# Mutating a minibinder against a *Spirosoma* LytTR regulator

A tryptophan in a β-strand marked the binding site on this target, a LytTR family transcriptional regulator from *Spirosoma*, or possibly one domain of it.

Target: MKRINLTSQSDAIDYLSSSSNYTTIYCTDHTNWLLAKTLKACLAELPGFVRIHRQYAVNLRYIVKVRLVAPKTAEVLVGNVWLPVSRRLFREVDQKLGITQPNPNRGRWHYMDLQPDQPVRAERV

Starting 79-residue binder: QESFEERLRKGERVANNPDASDKDIERAMSNMVKLMNDILKKYGLSDDDFDPVPLSGNLRAALRDIISQVAEAIRKYAQ

Folding the sequences together gives this model.
Amino acid sequence: MKRINLTSQSDAIDYLSSSSNYTTIYCTDHTNWLLAKTLKACLAELPGFVRIHRQYAVNLRYIVKVRLVAPKTAEVLVGNVWLPVSRRLFREVDQKLGITQPNPNRGRWHYMDLQPDQPVRAERV
Amino acid sequence: QESFEERLRKGERVANNPDASDKDIERAMSNMVKLMNDILKKYGLSDDDFDPVPLSGNLRAALRDIISQVAEAIRKYAQ
């Protein structure tokens, strides 16, 4: 039986999703894996991830774009998928990502499109 | 009240039911994860003792994989 060390595997992971009492890992190589752990338990081993929704946590390293869809309603592009930021978590996520303002700690996060019905564009190099 | 073996058989019935919906299969997967965690707790095992289950777009195959791991744990630890 295996030994998954999520901390050592973090660079291979784009994002996590929660389904009831298990977690799906979405990897950068496009493979997906189920873990018999809650999202909370997984995140305790993944300090470079941020929970953006009850069902989703994303790897800060692999965020490609952020868009503001409406006031306090945002989405995050990671890998090839747009994931919702919940209203409840919006303020905390905005503090980390600078959705309404650039986050200087991101370095490559240059521009937010502030038109609420259009994607916010920021490119990773 | 239900034994580990009875809970496992319920999961197997869903995995073997060709009419099971994706929602039925997802519910069975959740029940098998709970069963797995109950076994881990009872015998002092870590959740690292179960292998990650590949999700190659076939939820039924994922359910069968987790059932197989639960069955092995029951044979090994619950006697």

A binder loop ran along the target strand carrying W33, pairing with the backbone at N32 and L34, while binder helix 2 faced target N21, Y22 and A36. The structures and the effects of all mutations were predicted by computer, not measured. Each candidate was compared with its parent, the best design up to that point.

## 1. F50L/V53S

In the binder loop, F50 had no steady contact, while V53 packed against target L34 and hydrogen-bonded to its backbone. Predicted affinity fell sharply, and the candidate could not be placed reliably. Serine may have been too small and polar to cover the leucine, though F50L could also have contributed.

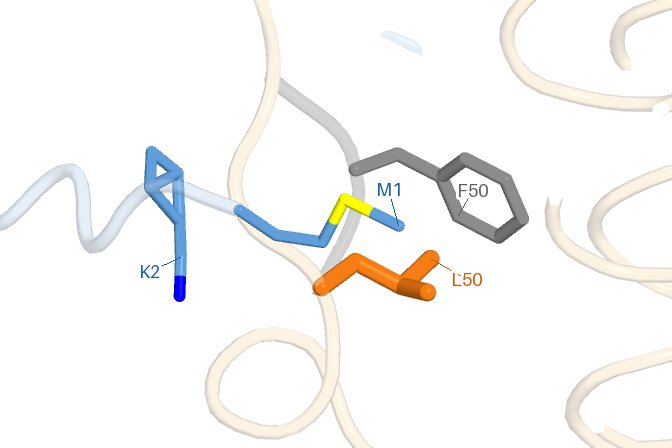
F50L laid onto the parent's pose near target M1 and K2, with the old side chain gray, the new one orange and target residues blue. Each close-up shows one of several predicted models, with close polar atoms joined by dashes; the text follows the consensus of the predictions, so the two can differ.

## 2. K34E/D47F/P52L

Binder K34, on helix 2, grazed target N21. In the loop, D47 lay against target K37, and P52 against I4, W33 and L35. The modelled interface deteriorated severely, leaving no dependable arrangement. Losing an acid beside a lysine, or proline's rigidity, might explain this.

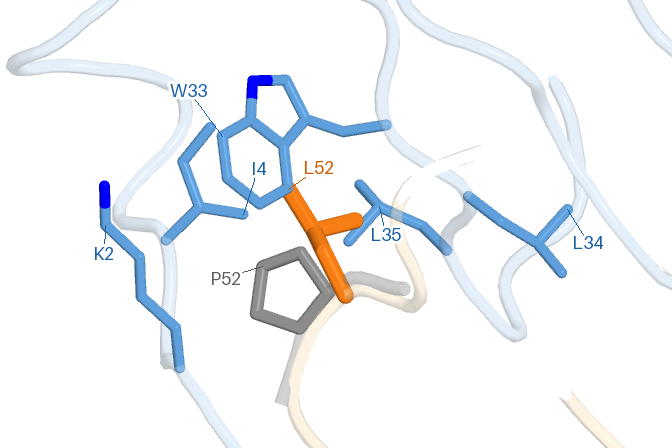
P52L beside target I4, W33 and L35.

## 3. F50E/V53F/I66L

Binder V53 and I66, the latter on helix 3, both touched target L34, whereas F50 lacked a steady partner. The mutations were predicted to diminish binding greatly, and the binding mode became uncertain. Phenylalanine may have crowded L34, but its effect was not isolated.

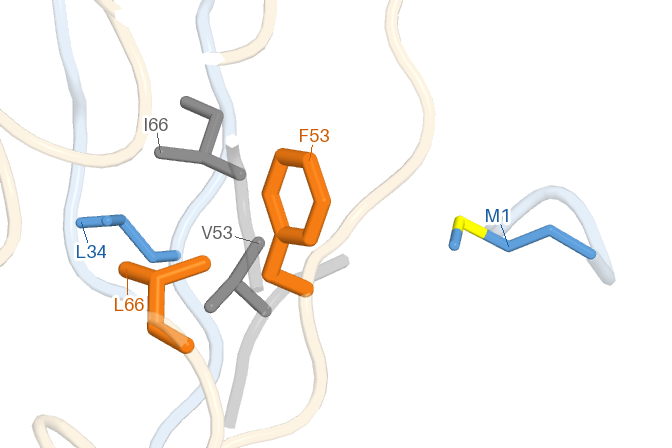
V53F and I66L near target L34.

## 4. S30D/P54D

Binder S30, on helix 2, hydrogen-bonded to target S20 and N21, and loop residue P54 rested on W33. Predicted affinity rose, and this candidate became the parent.

D30 packed against target N21 and hydrogen-bonded to both its side chain and backbone, while D54 stayed on W33. Binder V33, K34 and S56 gained contacts with target L34, N21 and N32, respectively, although the M29–Y22 and P52–W33 contacts were lost. Aspartate suits an asparagine's hydrogen-bond donors, but removing proline may instead have helped the loop settle.

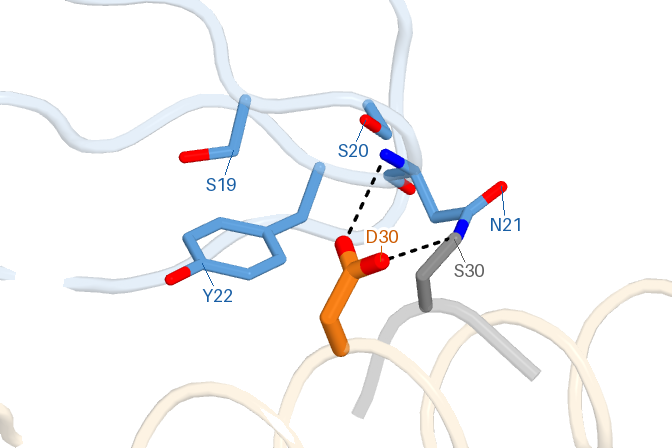
S30D beside target S19, S20, N21 and Y22.

## 5. E5A/D51E

Binder E5, on helix 1, had no steady contact, and loop residue D51 lay against target K2. Predicted affinity was essentially unchanged, and the parent was kept. A5 remained off the interface, E51 only brushed K2, and binder F50 gained target L35. Preserving the charge at a peripheral position probably disturbed little.

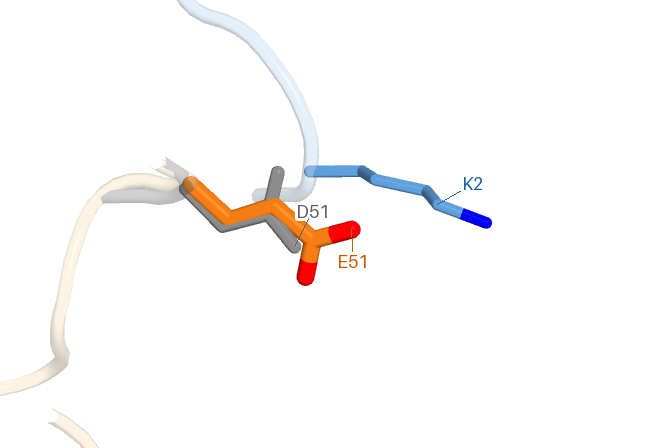
D51E near target K2.

## 6. F50E/V53A

In this parent, binder F50 packed against target L34 and A36, and V53 also covered L34. The modelled interface deteriorated drastically, with no credible placement of the binder. Adding a charge and trimming a valine probably stripped this nonpolar patch of its cover.

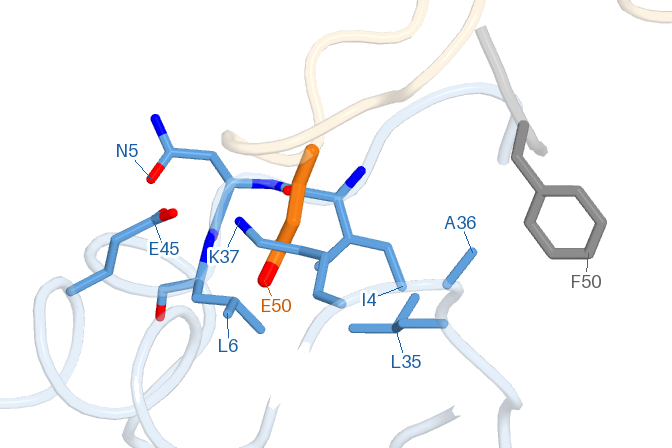
F50E laid onto the parent's pose near target L35, A36 and K37.

## 7. E2L/D51E/S56K

Binder E2 had no steady partner, D51 touched target K2, and S56 hydrogen-bonded to the N32 backbone. Predicted affinity fell.

L2 made no steady contact, E51 grazed target M1, and K56 merely brushed N32. Binder V33 and V53 lost their packing on target L34, and L55 left W33, although I66 reached L34 and F50 reached L35. Because D51E had appeared harmless in candidate 5, the loss of serine's hydrogen bond was the likelier cause.

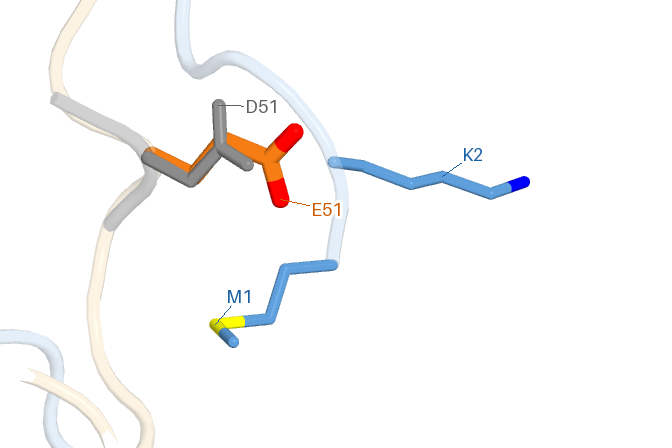
D51E near target M1 and K2.

## 8. D47Y/D54P

Binder D47 lay against target K37, and D54 against W33. This pair was predicted to diminish binding substantially. Y47 touched target A36 and K37, and the restored proline still met W33, so the contacts alone did not explain the decline. Lost charge complementarity or a stiffer loop may have been responsible.

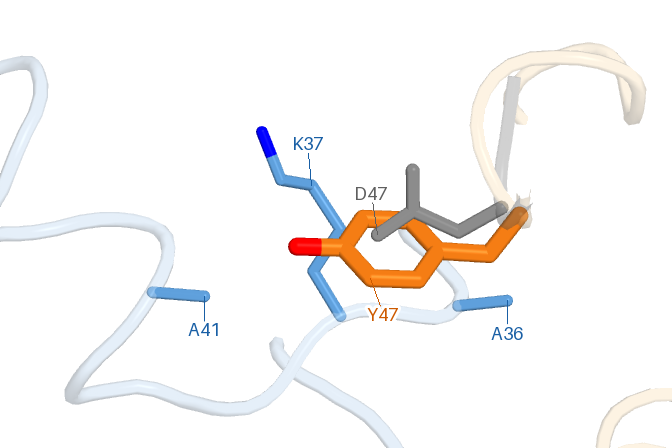
D47Y beside target A36, K37 and A41.

## 9. D30G/D51E/D54S

Binder D30 hydrogen-bonded to target N21, while D51 and D54 touched K2 and W33. The modelled interface held about level, and the parent stayed.

G30 kept only a backbone hydrogen bond to N21, E51 and S54 retained their partners, and binder V53 lost its packing on target L34. Neither aspartate from candidate 4 therefore seemed essential, suggesting that proline removal had mattered there.

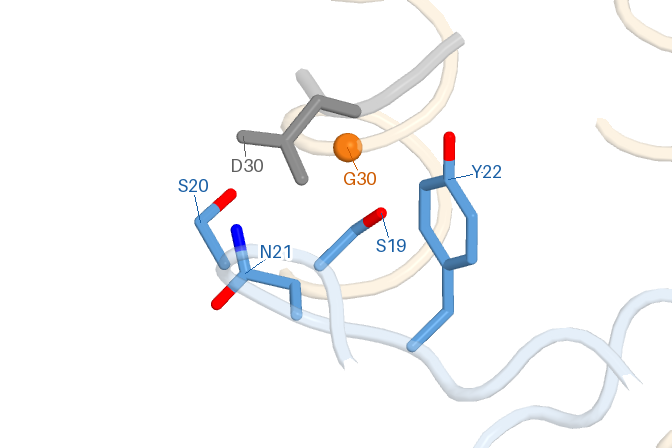
D30G beside target S20, N21 and Y22.

## 10. D30R/F50Y

Binder D30 sat against target N21, and F50 against L34 and A36. Predicted affinity dropped steeply, and no trustworthy complex emerged. Arginine may have been too large for a position that accepted serine, aspartate and glycine, or tyrosine's hydroxyl may have suited the nonpolar patch poorly.

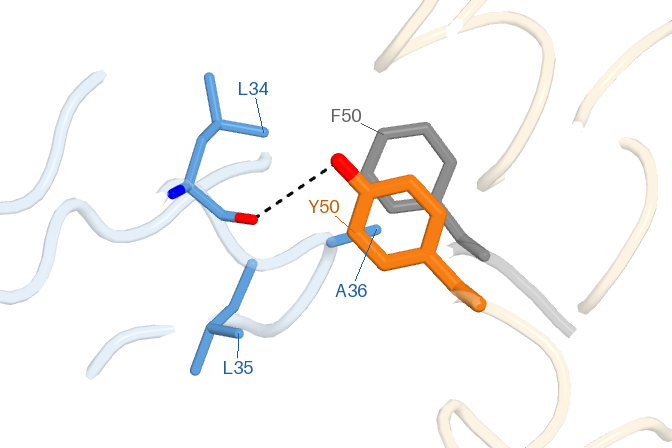
F50Y near target L34, L35 and A36.

## 11. M36A/N37L/D51E

On binder helix 2, M36 had no steady contact and N37 only skimmed target N21 and A36. Loop residue D51 touched target K2. The combination was predicted to boost binding and was carried forward as the parent.

Binder L37 now packed against target A36, E51 moved to target M1, and the binder's new alanine stayed off the interface. Leucine plausibly covered the target's methyl group better than polar asparagine had. Earlier candidates with D51E had shown no gain, pointing to the helix mutations, though these were not separated.

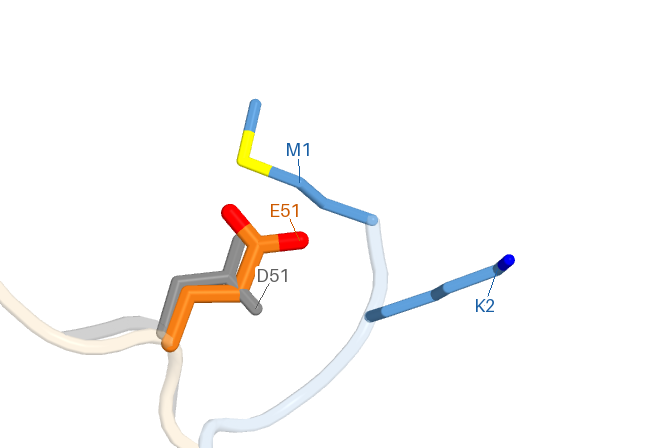
D51E near target M1 and K2.

## 12. P52K/L55Y

Binder P52 packed against target I4 and L35. L55 touched T24, N32, W33 and L34 and paired with the N32 backbone. The modelled interface deteriorated.

Y55 preserved all of leucine's contacts, but K52 exchanged target L35 for W33, and binder V33 lost target L34. A flexible, charged lysine probably fitted the nonpolar surface less well than proline, although tyrosine's bulk may also have mattered.

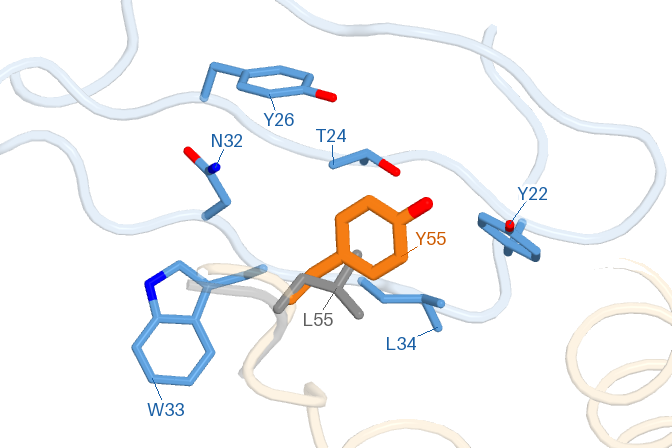
L55Y near target T24, N32, W33 and L34.

## 13. D30Y/P52L

Binder D30 engaged target N21, and P52 rested on I4 and L35. A large fall in predicted affinity followed, and the binder's position was left unresolved. The result was consistent with limited room at position 30, a need for proline at 52, or both.

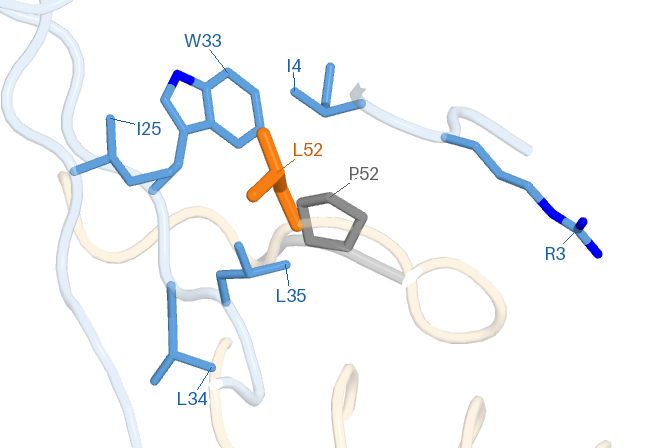
P52L beside target I4, W33 and L35.

## 14. E51A/S56R

Binder E51 touched target M1, and S56 hydrogen-bonded to the N32 backbone, in part through its own main chain. These mutations were predicted to diminish binding markedly. A51 still touched M1, but R56 lost the bonds to N32 and lay against target T31. As in candidate 7, a long basic side chain may have disrupted this end of the strand pairing.

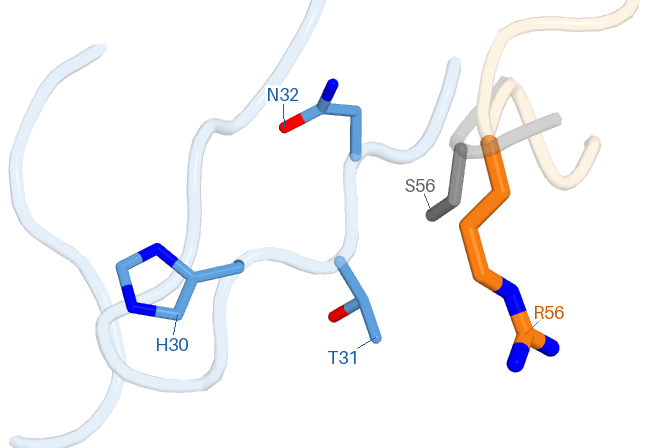
S56R near target H30, T31 and N32.

## 15. V33A/V53I

Binder V33, on helix 2, contacted target N21, Y22, L34 and A36, while V53 paired with and packed against L34. Predicted affinity fell far below the parent's.

I53 kept valine's contacts, but binder A33 reached only N21 and Y22. Binder L37 shifted from target A36 to N21, F50 lost L34, and D30 lost a hydrogen bond to N21. Binder D47 formed a salt bridge with target K37 but approached the like-charged E45. Alanine probably left the center of the patch underfilled.

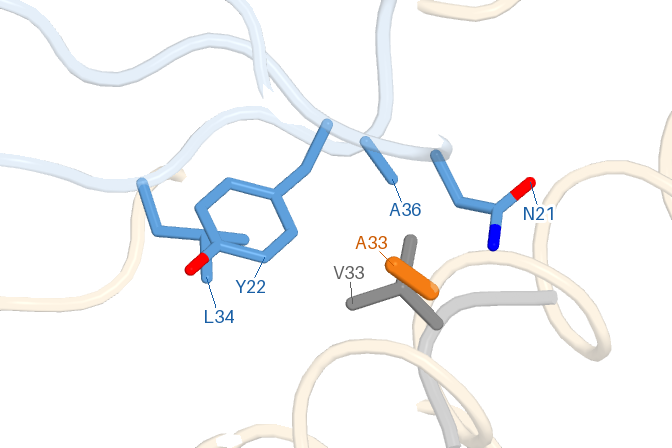
V33A among target N21, Y22, L34 and A36.

## 16. V33T/K34R/L37I

Along binder helix 2, V33 touched target N21, Y22, L34 and A36, K34 touched N21, and L37 touched A36. The modelled interface deteriorated greatly.

Binder T33 retained only Y22 and L34, R34 hydrogen-bonded to target S20, and I37 spread over N21, Y22 and A36. Binder D30 lost its hydrogen bonds to N21, while D47 gained a salt bridge to target K37 and P52 regained W33. A polar group at position 33, or altered neighbors, may have shifted the helix.

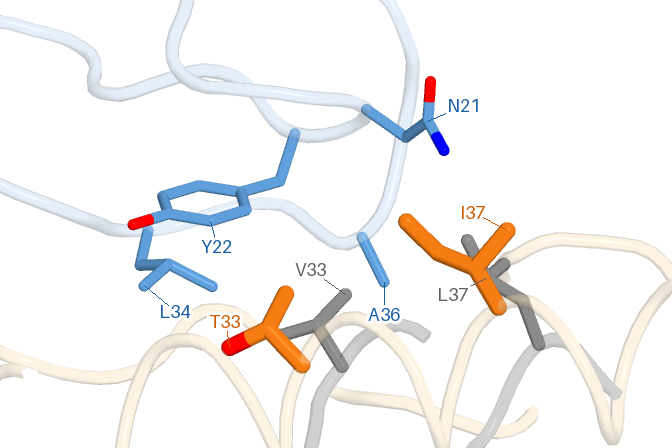
V33T and L37I beside target N21, Y22, L34 and A36.

## What the predictions favored

Candidate 11 was the best overall, carrying S30D/M36A/N37L/D51E/P54D. Its modelled interface was confident and greatly improved over the start.

Final binder: QESFEERLRKGERVANNPDASDKDIERAMDNMVKLALDILKKYGLSDDDFEPVDLSGNLRAALRDIISQVAEAIRKYAQ

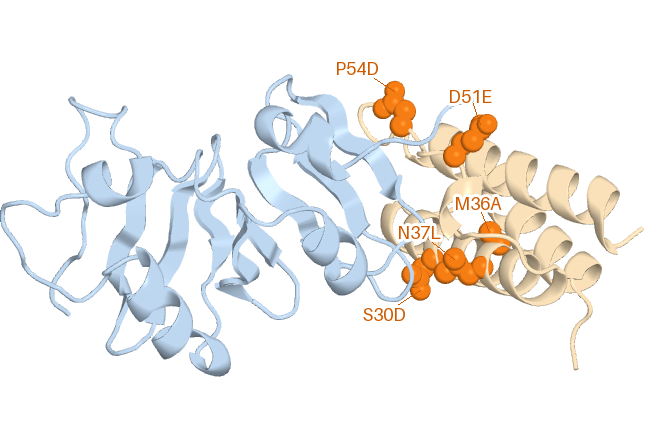
The final complex, with the target pale blue, the binder pale orange and side chains that differ from the start as orange spheres.

Mutations always came in groups, so preferences at single positions remained inferences. The predictions favored a loop paired with the target backbone at N32 and L34 through binder V53, L55 and S56. They also favored nonpolar cover: binder V33, L37, F50 and V53 over target L34 and A36, P52 against I4 and L35, and L55 beside T24 and W33.

Around this core, they favored a small residue at binder position 30 facing target N21, aspartate or serine at 54, and acids near target K37, where binder D47 packed and D48 formed a salt bridge. Position 51 accepted either acid. The changes to avoid were those accompanying lower predicted affinity: bulk at 30, smaller or polar residues at 33, aromatics at 47, long basic side chains at 56, and the tested replacements of F50, P52 and V53.